# Editing an antibody Fv against a KTSC domain-containing protein

The target was a KTSC domain-containing protein from a candidate division KSB1 bacterium.

Target sequence: MASAILETKIERQPLKSHKLVSAGYDSDTWTFEVELKNGKVFQYYGVPEYIYKLFEEEDAKARFFDEYIKDAGYSFSQVD

Starting Fv, numbered sequentially along each chain: VH: QVQLQQPGTELVNPGASLKMSCKTSGYTFTNHWMHWVKQTPGQGLEWIGAINPYDGDTSYSQKFKGKATLTTDTSSSTAYMQLSSLTSEDSAVYYCARIDLLSLDYWGQGTSVTVSS VL: QIVLTQSPSSLAVSVGEKVTLSCKSSQSNPPPLILLLLLAWYQQKSGRSPKLLLHWGSVRASGVPDRFTGSGSGTDFTLTISSVKAEDLAVYYCQQLHKMRITFGGGTKLEIK

Predicted starting complex, target first:
């Protein structure tokens, strides 16, 4: 718990999706963060900002997340 | 100092199964998918499949469905591939490789499998 | 199924020459920039594991000399070695990723005269 005090919180925006509740991006650390319907929160690391911009514009956000972020080959961790 | 350690050689009989290991160190094992690649002498690289150590999810090349089975042991940070019903066509070098940033950034040194006749 | 076609299959060049290796993808559905991001290049010296040279089509992996550069246009990708050294003797593979699936090209063998 002491090591987590220094983490920068990523601001998430609500999403209209059957699978995703909210998502956000930190352009300083290239970190994509997503909250899932099951309550879990994941971070994906090294995601280029271009990918996040396409995600923001995409109507089918869950499909985009699965194809270009979740299953794309970035390292990740569960953060909540 | 990411390392993926594989056994160097395996000599096996036709029809047998072989389970080979890829022991990892220097990173968080459950944060990266692990990929497996076949290389036959005189031929290129051939993708076998991948496994997510976080939840056990897998993806296989169609050619290797029914031939290869990928598993992990998170307590030992080790990925495994089992090859079934071995034939001489399975004689090859088999690599494990970690994915990051859409590419295979660290590779094991490979396990050379020889299926004797 | 994605197919990556590499050309030439082999070539021999002298130290100091510029070399351009081609990789063409049958995948055209993603936008061109995403196709480039999905592309990687590997170097494999005899008896060794492949080594990552470039990821995201053009970004050098740690420790890779800046004589190695990558580019892409549509589904056509290139690896350029601006001034070949003797140590560059290897087989070079391109790789493209889609939904955790990986396709490799057939490789280009670079020999030094």
């Amino acid at each position: 718990m002491a090591s987590a005090i220094l983490e920068t919180k990523i601001e998430r925006q609500p999403l209209k999706s059957h699978k995703l509740v909210s998502a956000g991006y930190d352009s300083d650390t290239w970190t994509f963060e997503v909250e899932l319907k099951n309550g879990k929160v994941f971070q994906y690391y090294g995601v280029p900002e271009y990918i996040y911009k396409l995600f923001e514009e995409e109507d089918a956000k869950a499909r985009f997340f699965d194809e270009y972020i979740k299953d794309a080959g970035y390292s990740f961790s569960q953060v909540d | 100092q990411v390392q993926l350690q594989q056994p160097g050689t395996e000599l096996v009989n036709p029809g047998a199964s072989l389970k080979m290991s890829c022991k990892t160190s220097g990173y968080t094992f459950t944060n990266h998918w692990m990929h497996w690649v076949k290389q036959t002498p005189g031929q290129g690289l051939e993708w076998i499949g991948a496994i997510n150590p976080y939840d056990g999810d897998t993806s296989y090349s169609q050619k290797f469905k029914g031939k290869a089975t990928l598993t992990t042991d998170t307590s030992s940070s080790t990925a495994y591939m089992q090859l079934s019903s071995l034939t001489s066509e399975d004689s090859a070098v088999y690599y494990c490789a970690r994915i990051d940033l859409l590419s295979l950034d660290y590779w094991g040194q490979g396990t050379s499998v020889t299926v004797s006749s | 199924q994605i197919v990556l076609t590499q050309s030439p299959s082999s070539l021999a060049v002298s130290v100091g020459e510029k070399v351009t290796l081609s990789c063409k993808s049958s995948q055209s559905n993603p936008p061109p920039l995403i196709l480039l991001l999905l592309l990687a290049w590997y170097q494999q010296k005899s008896g060794r594991s492949p080594k990552l040279l470039l990821h995201w089509g053009s970004v050098r992996a740690s420790g890779v000399p800046d004589r190695f550069t990558g580019s892409g246009s549509g589904t056509d990708f290139t690896l350029t070695i601006s001034s070949v050294k003797a140590e560059d003797l290897a087989v070079y593979y391109c790789q493209q990723l889609h939904k955790m699936r990986i396709t490799f090209g057939g490789g280009t063998k670079l020999e030094i005269k």

All structures and outcomes here were predicted by a model, and none was tested experimentally.

## The heavy-chain loops and light-chain CDR3

For heavy-chain p.Thr30Val with p.Leu101Gly, the model expected binding to fall sharply, so the starting Fv remained the parent sequence. Heavy-chain Thr30 had only grazed target Phe76, whereas Leu101 had rested on target Gly46 and formed a backbone hydrogen bond with Gly73. The variant could not be placed reliably on the target. Glycine may have removed packing and loosened the loop, but neither edit was tried alone.

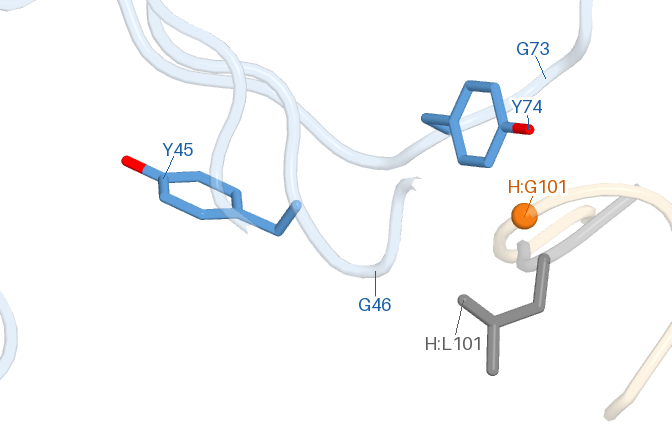
Heavy-chain p.Leu101Gly, with the old side chain in gray, the new residue in orange, and target Tyr45, Gly46, Gly73 and Tyr74 in blue. The close-ups each come from a single predicted structure, whose polar contacts are dashed; a bond that most other predictions lack is treated as absent in the text.

Predicted binding under light-chain p.Pro31His and p.Lys99Tyr was improved, and this design became the parent sequence. Light-chain Pro31 had scarcely reached target Tyr50, while His31 settled against Leu54. Light-chain Tyr99 gave up lysine's salt bridge to target Glu67 but lay against both Asp66 and Glu67. Light-chain Asn29 and His98 gained hydrogen bonds to target Tyr68 and Glu67, respectively, although heavy-chain Asn31 left target Ser77. Broader contact with the target's helices plausibly outweighed the lost charge pair.

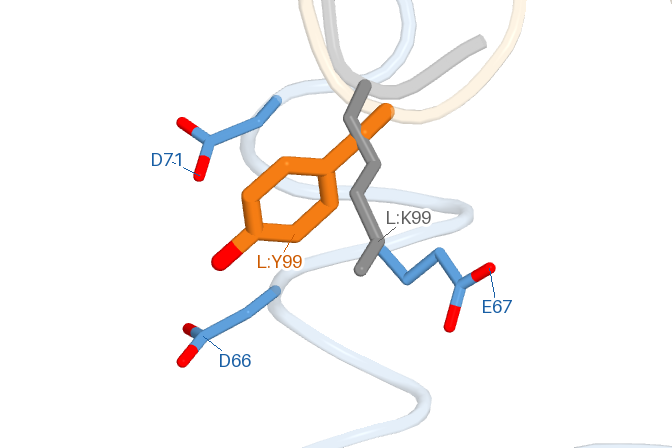
Light-chain p.Lys99Tyr beside target Asp66, Glu67 and Asp71.

Heavy-chain p.Leu101Phe with light-chain p.Tyr99Leu left the modelled hold on the target far looser, and both were dropped. Heavy-chain Phe101 still met target Gly46, but the hydrogen bonds from heavy-chain residues 100 to 102 to the backbone of target Gly73 and Ser75 disappeared. Light-chain Leu99 kept target Glu67 and lost Asp66. The bulkier phenylalanine may have displaced its loop, though the loss of tyrosine could also have mattered.

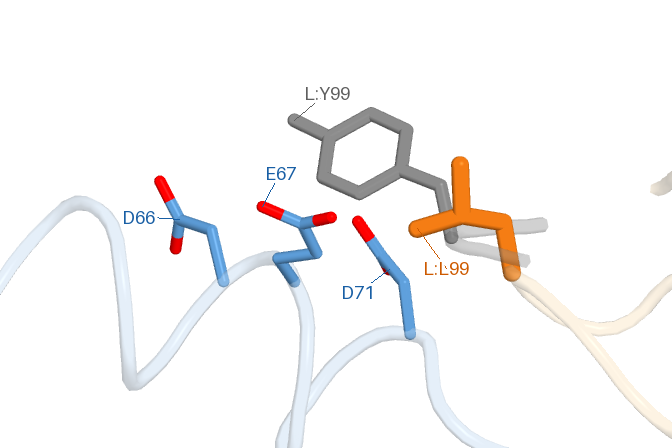
Light-chain p.Tyr99Leu beside target Asp66, Glu67 and Asp71.

Of the parent sequence and the design carrying heavy-chain p.His32Tyr and p.Ile99Leu, the better predicted binder was by far the parent, which was kept. The new residues met the same target partners as before, Ser75 and Gly73 respectively. However, heavy-chain Leu101 and Leu102 lost their backbone hydrogen bonds to target Gly73, suggesting that a side chain can keep its own contact while disturbing its neighbours.

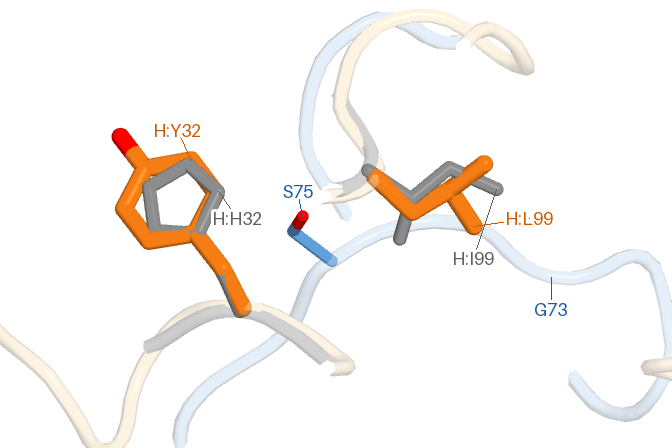
Heavy-chain p.Ile99Leu and p.His32Tyr near target Gly73 and Ser75, with the old binder laid onto the new pose.

The verdict on heavy-chain p.Asn31Arg with p.Trp33His was improved predicted binding, and both edits were carried forward. Heavy-chain Arg31 lost asparagine's side-chain hydrogen bond to target Phe76, kept the backbone pairing with it, and added contact with Ser77. Heavy-chain Trp33 had only brushed target Lys70, Asp71 and Phe76, whereas His33 sat against Asp71 and Phe76, perhaps because the smaller ring fitted more easily.

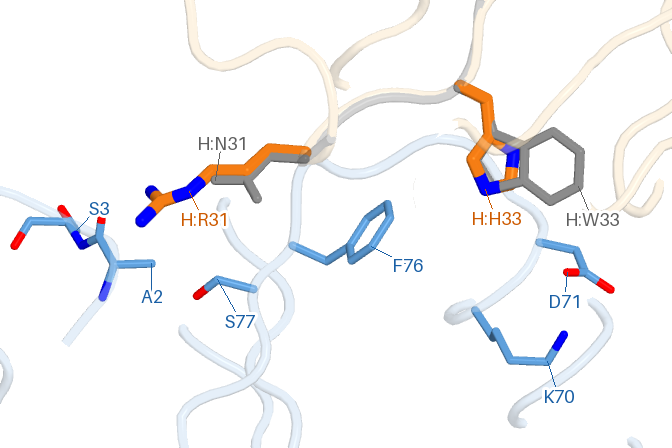
Heavy-chain p.Asn31Arg and p.Trp33His near target Lys70, Asp71, Phe76 and Ser77.

For heavy-chain p.Arg31Ala with p.Leu102Val, the model expected binding to rise, and this design became the parent sequence. Heavy-chain Ala31 shed arginine's packing against target Phe76 and Ser77 yet kept the backbone hydrogen bond. Heavy-chain Val102 lost target Ala72 but retained Tyr74 and the backbone bond to Gly73. Light-chain Leu37, Leu38 and Trp56 gained target Tyr50, Tyr68 and Gly46, respectively, while light-chain Ile34 lost target Leu54. Smaller side chains may have let the whole Fv settle differently.

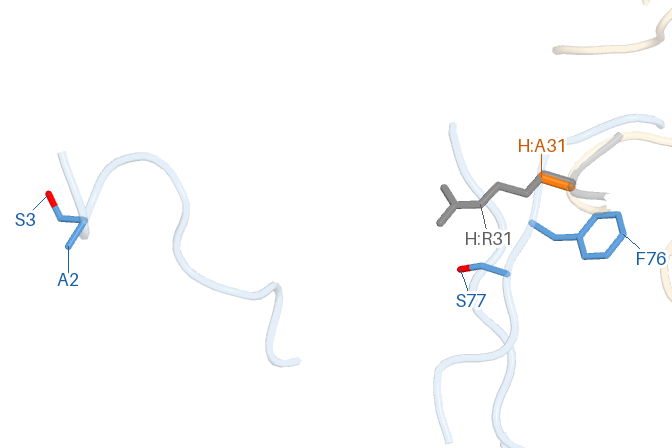
Heavy-chain p.Arg31Ala near target Ala2, Ser3, Phe76 and Ser77.

## Heavy-chain CDR2 and the base of CDR3

Heavy-chain p.Tyr54Val with p.Ile99Val left the computed hold about as it was, and the parent sequence stayed. Heavy-chain Tyr54 had touched target Phe42, Phe76 and Gln78, hydrogen bonding to the last; valine reached only Phe76. Heavy-chain Val99 still met target Gly73. New contacts from light-chain His98 to target Tyr68 and light-chain Tyr99 to target Asp71 may have offset the losses.

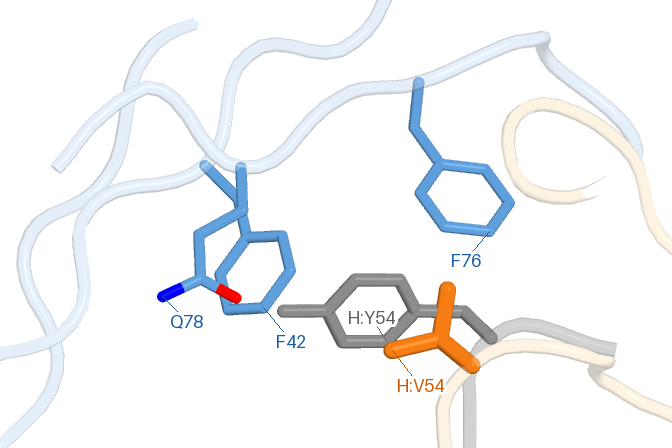
Heavy-chain p.Tyr54Val beside target Phe42, Phe76 and Gln78.

Between the parent sequence and the design with heavy-chain p.Asp57Thr and p.Ile99Leu, the model strongly preferred the parent. Heavy-chain position 57 had no stable target contact in either form, and position 99 kept target Gly73, so the contacts did not explain the result. Leucine at 99 had now appeared in two much poorer designs, while valine had been tolerated. The loop may prefer a beta-branched residue there, though no design isolated this.

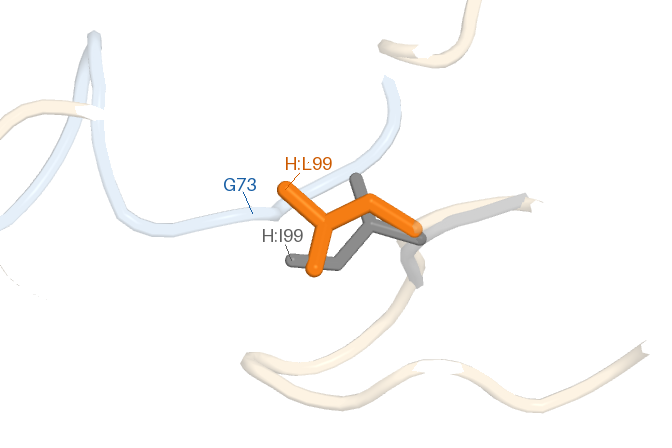
Heavy-chain p.Ile99Leu beside target Gly73.

## The target's helices and neighbouring loops

The verdict on light-chain p.Ile34Lys with p.Met100Tyr was greatly reduced predicted binding, and neither edit was kept. Light-chain Ile34 had nestled against target Ile51 and Tyr68, and light-chain Met100 had paired its backbone with target Asp71. No dependable arrangement emerged for the variant. Putting a charge on a hydrophobic patch was a plausible cause, but the tyrosine could also have interfered.

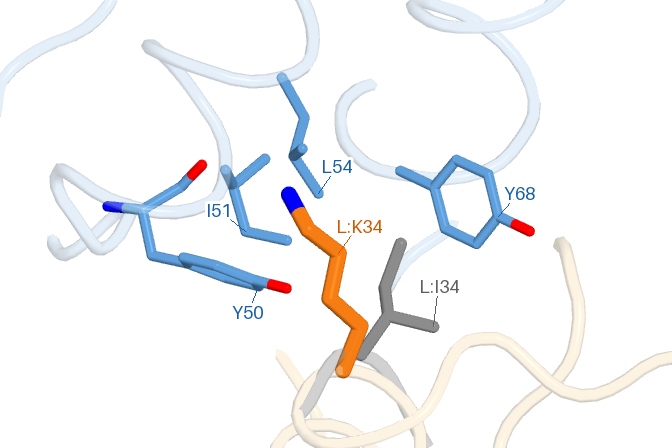
Light-chain p.Ile34Lys near target Tyr50, Ile51, Leu54 and Tyr68, with the variant laid onto the earlier design's pose.

Predicted binding under heavy-chain p.Asn52Ile and light-chain p.His98Lys was roughly preserved, and the parent sequence stood. Heavy-chain position 52 merely skimmed target Phe76 before and after. Light-chain Lys98 replaced histidine's hydrogen bond and packing at target Glu67 with a salt bridge. Some packing was gained elsewhere, but light-chain Met100 lost its backbone bond to target Asp71, so the changes may have cancelled.

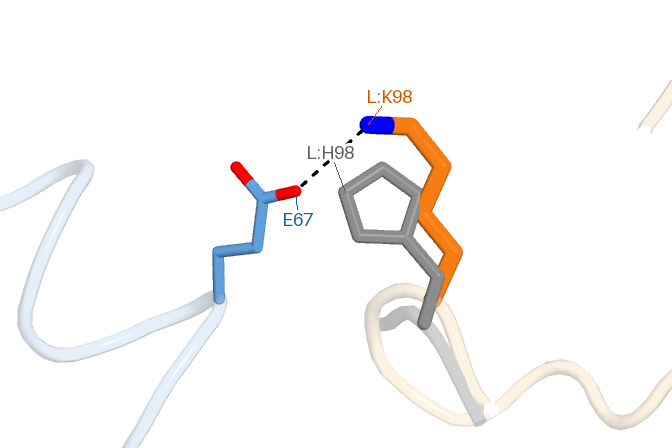
Light-chain p.His98Lys beside target Glu67.

Light-chain p.Ile34Val with p.Tyr99His left the modelled hold essentially unchanged and was not adopted. The shorter light-chain Val34 kept target Tyr68 but lost Ile51. Light-chain His99 preserved the contacts with target Asp66 and Glu67 and added a hydrogen bond to Asp71, suggesting that another polar ring could serve at this acidic surface.

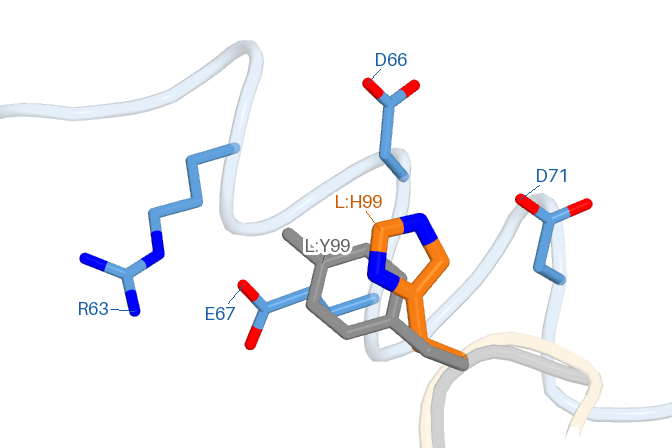
Light-chain p.Tyr99His near target Arg63, Asp66, Glu67 and Asp71.

Of the parent sequence and the design carrying light-chain p.Leu97Tyr and p.Tyr99Ser, the better predicted binder was the parent. Light-chain Tyr97 kept leucine's contact with target Ala72 and added Gly73, but light-chain Ser99 lost target Asp66 and only grazed Glu67 and Asp71. Serine may have been too small to cover the helix, or tyrosine too large beside the target loop.

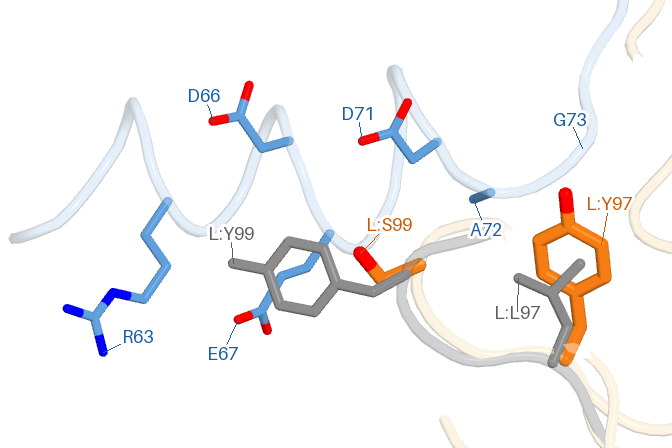
Light-chain p.Tyr99Ser and p.Leu97Tyr near target Asp66, Glu67, Asp71, Ala72 and Gly73.

The verdict on heavy-chain p.Ala31Phe with light-chain p.Leu37Ile was much weaker predicted binding, and both were discarded. Heavy-chain Ala31 had paired with the backbone of target Phe76, and light-chain Leu37 had lain against target Pro48, Tyr50 and Ile51. The model found no convincing placement for the variant. Either the rigid ring or the shifted branch point might have spoiled a close fit.

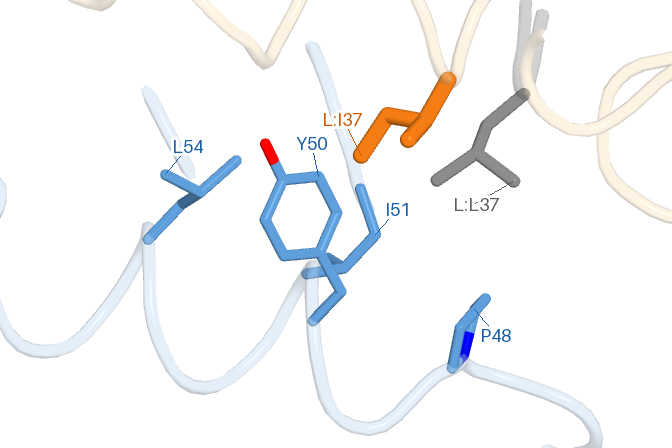
Light-chain p.Leu37Ile near target Pro48, Tyr50, Ile51 and Leu54.

For heavy-chain p.Ile99Val with p.Leu101Phe, the model expected binding to fall, and the parent sequence was retained. Both positions kept their contacts at target Gly46 and Gly73, including the backbone bond, and only light-chain Trp56 lost a partner, target Tyr74. The contacts thus explained little. Phenylalanine was the likelier cause, since it had featured in an earlier decline and valine in a neutral design.

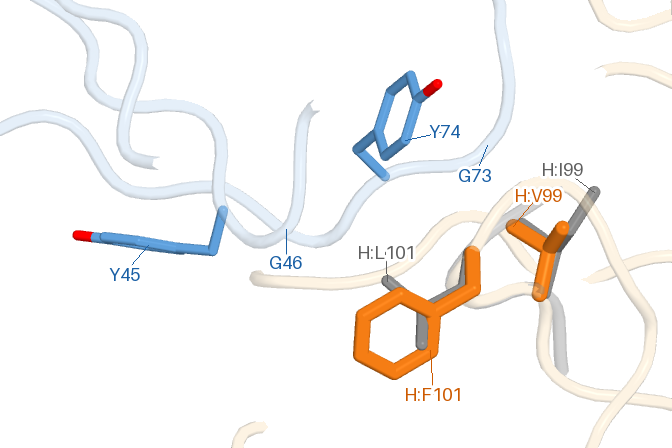
Heavy-chain p.Leu101Phe and p.Ile99Val near target Tyr45, Gly46, Gly73 and Tyr74.

Predicted binding under light-chain p.Leu37Val and p.Leu97Phe was severely impaired, and the edits were set aside. The complex could not be modelled with confidence. Valine may have fallen short of target Pro48, Tyr50 and Ile51, which leucine had reached, or phenylalanine may have crowded target Ala72.

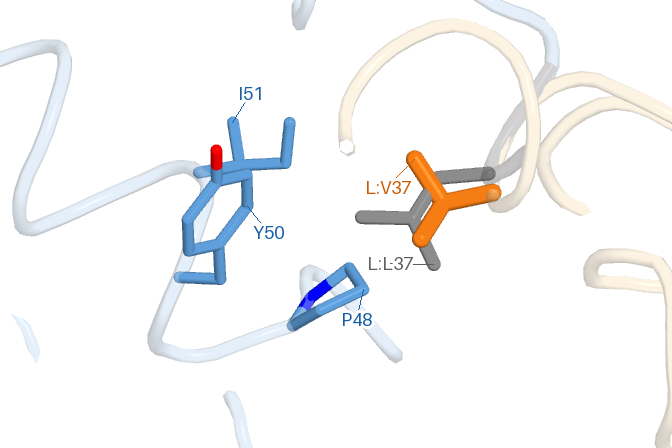
Light-chain p.Leu37Val near target Pro48, Tyr50 and Ile51, with the variant laid onto the earlier design's pose.

## The whole interface

The best design carried heavy-chain p.Asn31Ala (by way of arginine), p.Trp33His and p.Leu102Val, with light-chain p.Pro31His and p.Lys99Tyr. It was predicted to bind far better than the starting Fv, through a confidently modelled interface.

Final sequence: VH: QVQLQQPGTELVNPGASLKMSCKTSGYTFTAHHMHWVKQTPGQGLEWIGAINPYDGDTSYSQKFKGKATLTTDTSSSTAYMQLSSLTSEDSAVYYCARIDLVSLDYWGQGTSVTVSS VL: QIVLTQSPSSLAVSVGEKVTLSCKSSQSNPHPLILLLLLAWYQQKSGRSPKLLLHWGSVRASGVPDRFTGSGSGTDFTLTISSVKAEDLAVYYCQQLHYMRITFGGGTKLEIK

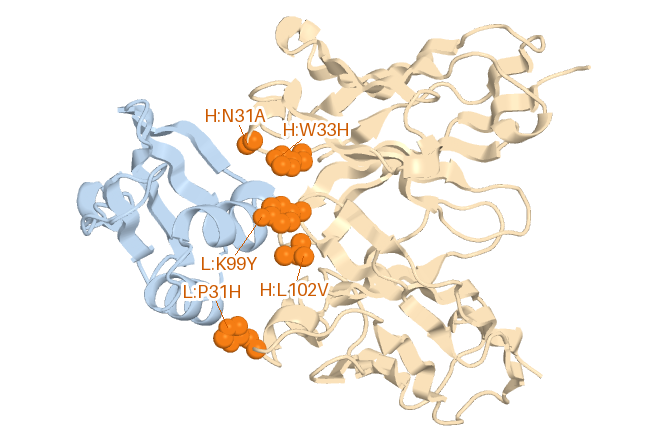
The final complex, with the target in pale blue, the binder in pale orange, and side chains that differ from the start as orange spheres.

The predictions favored backbone hydrogen bonds along target residues 71 to 76: light-chain Met100 to Asp71, heavy-chain Leu101 and Val102 to Gly73, and heavy-chain Ala31 to Phe76, supported by heavy-chain Asp100 at Ser75. On the heavy chain, they leaned toward a small residue at 31, histidine at 33, a beta-branched residue at 99, leucine at 101 and valine at 102.

On the light chain, they favored hydrophobic cover for target Pro48, Tyr50, Ile51 and Tyr68, with leucine at 37 and isoleucine or valine at 34. Histidine at light-chain 31 suited target Leu54, and a polar ring at light-chain 99 suited target Asp66 and Glu67.

Because edits came in pairs, these preferences remained inferences, as did the choices to avoid. The model disfavored designs with phenylalanine at heavy-chain 31, leucine at heavy-chain 99, or glycine or phenylalanine at heavy-chain 101. On the light chain, it disfavored those with lysine at 34, beta-branching at 37, an aromatic ring at 97, or leucine or serine at 99.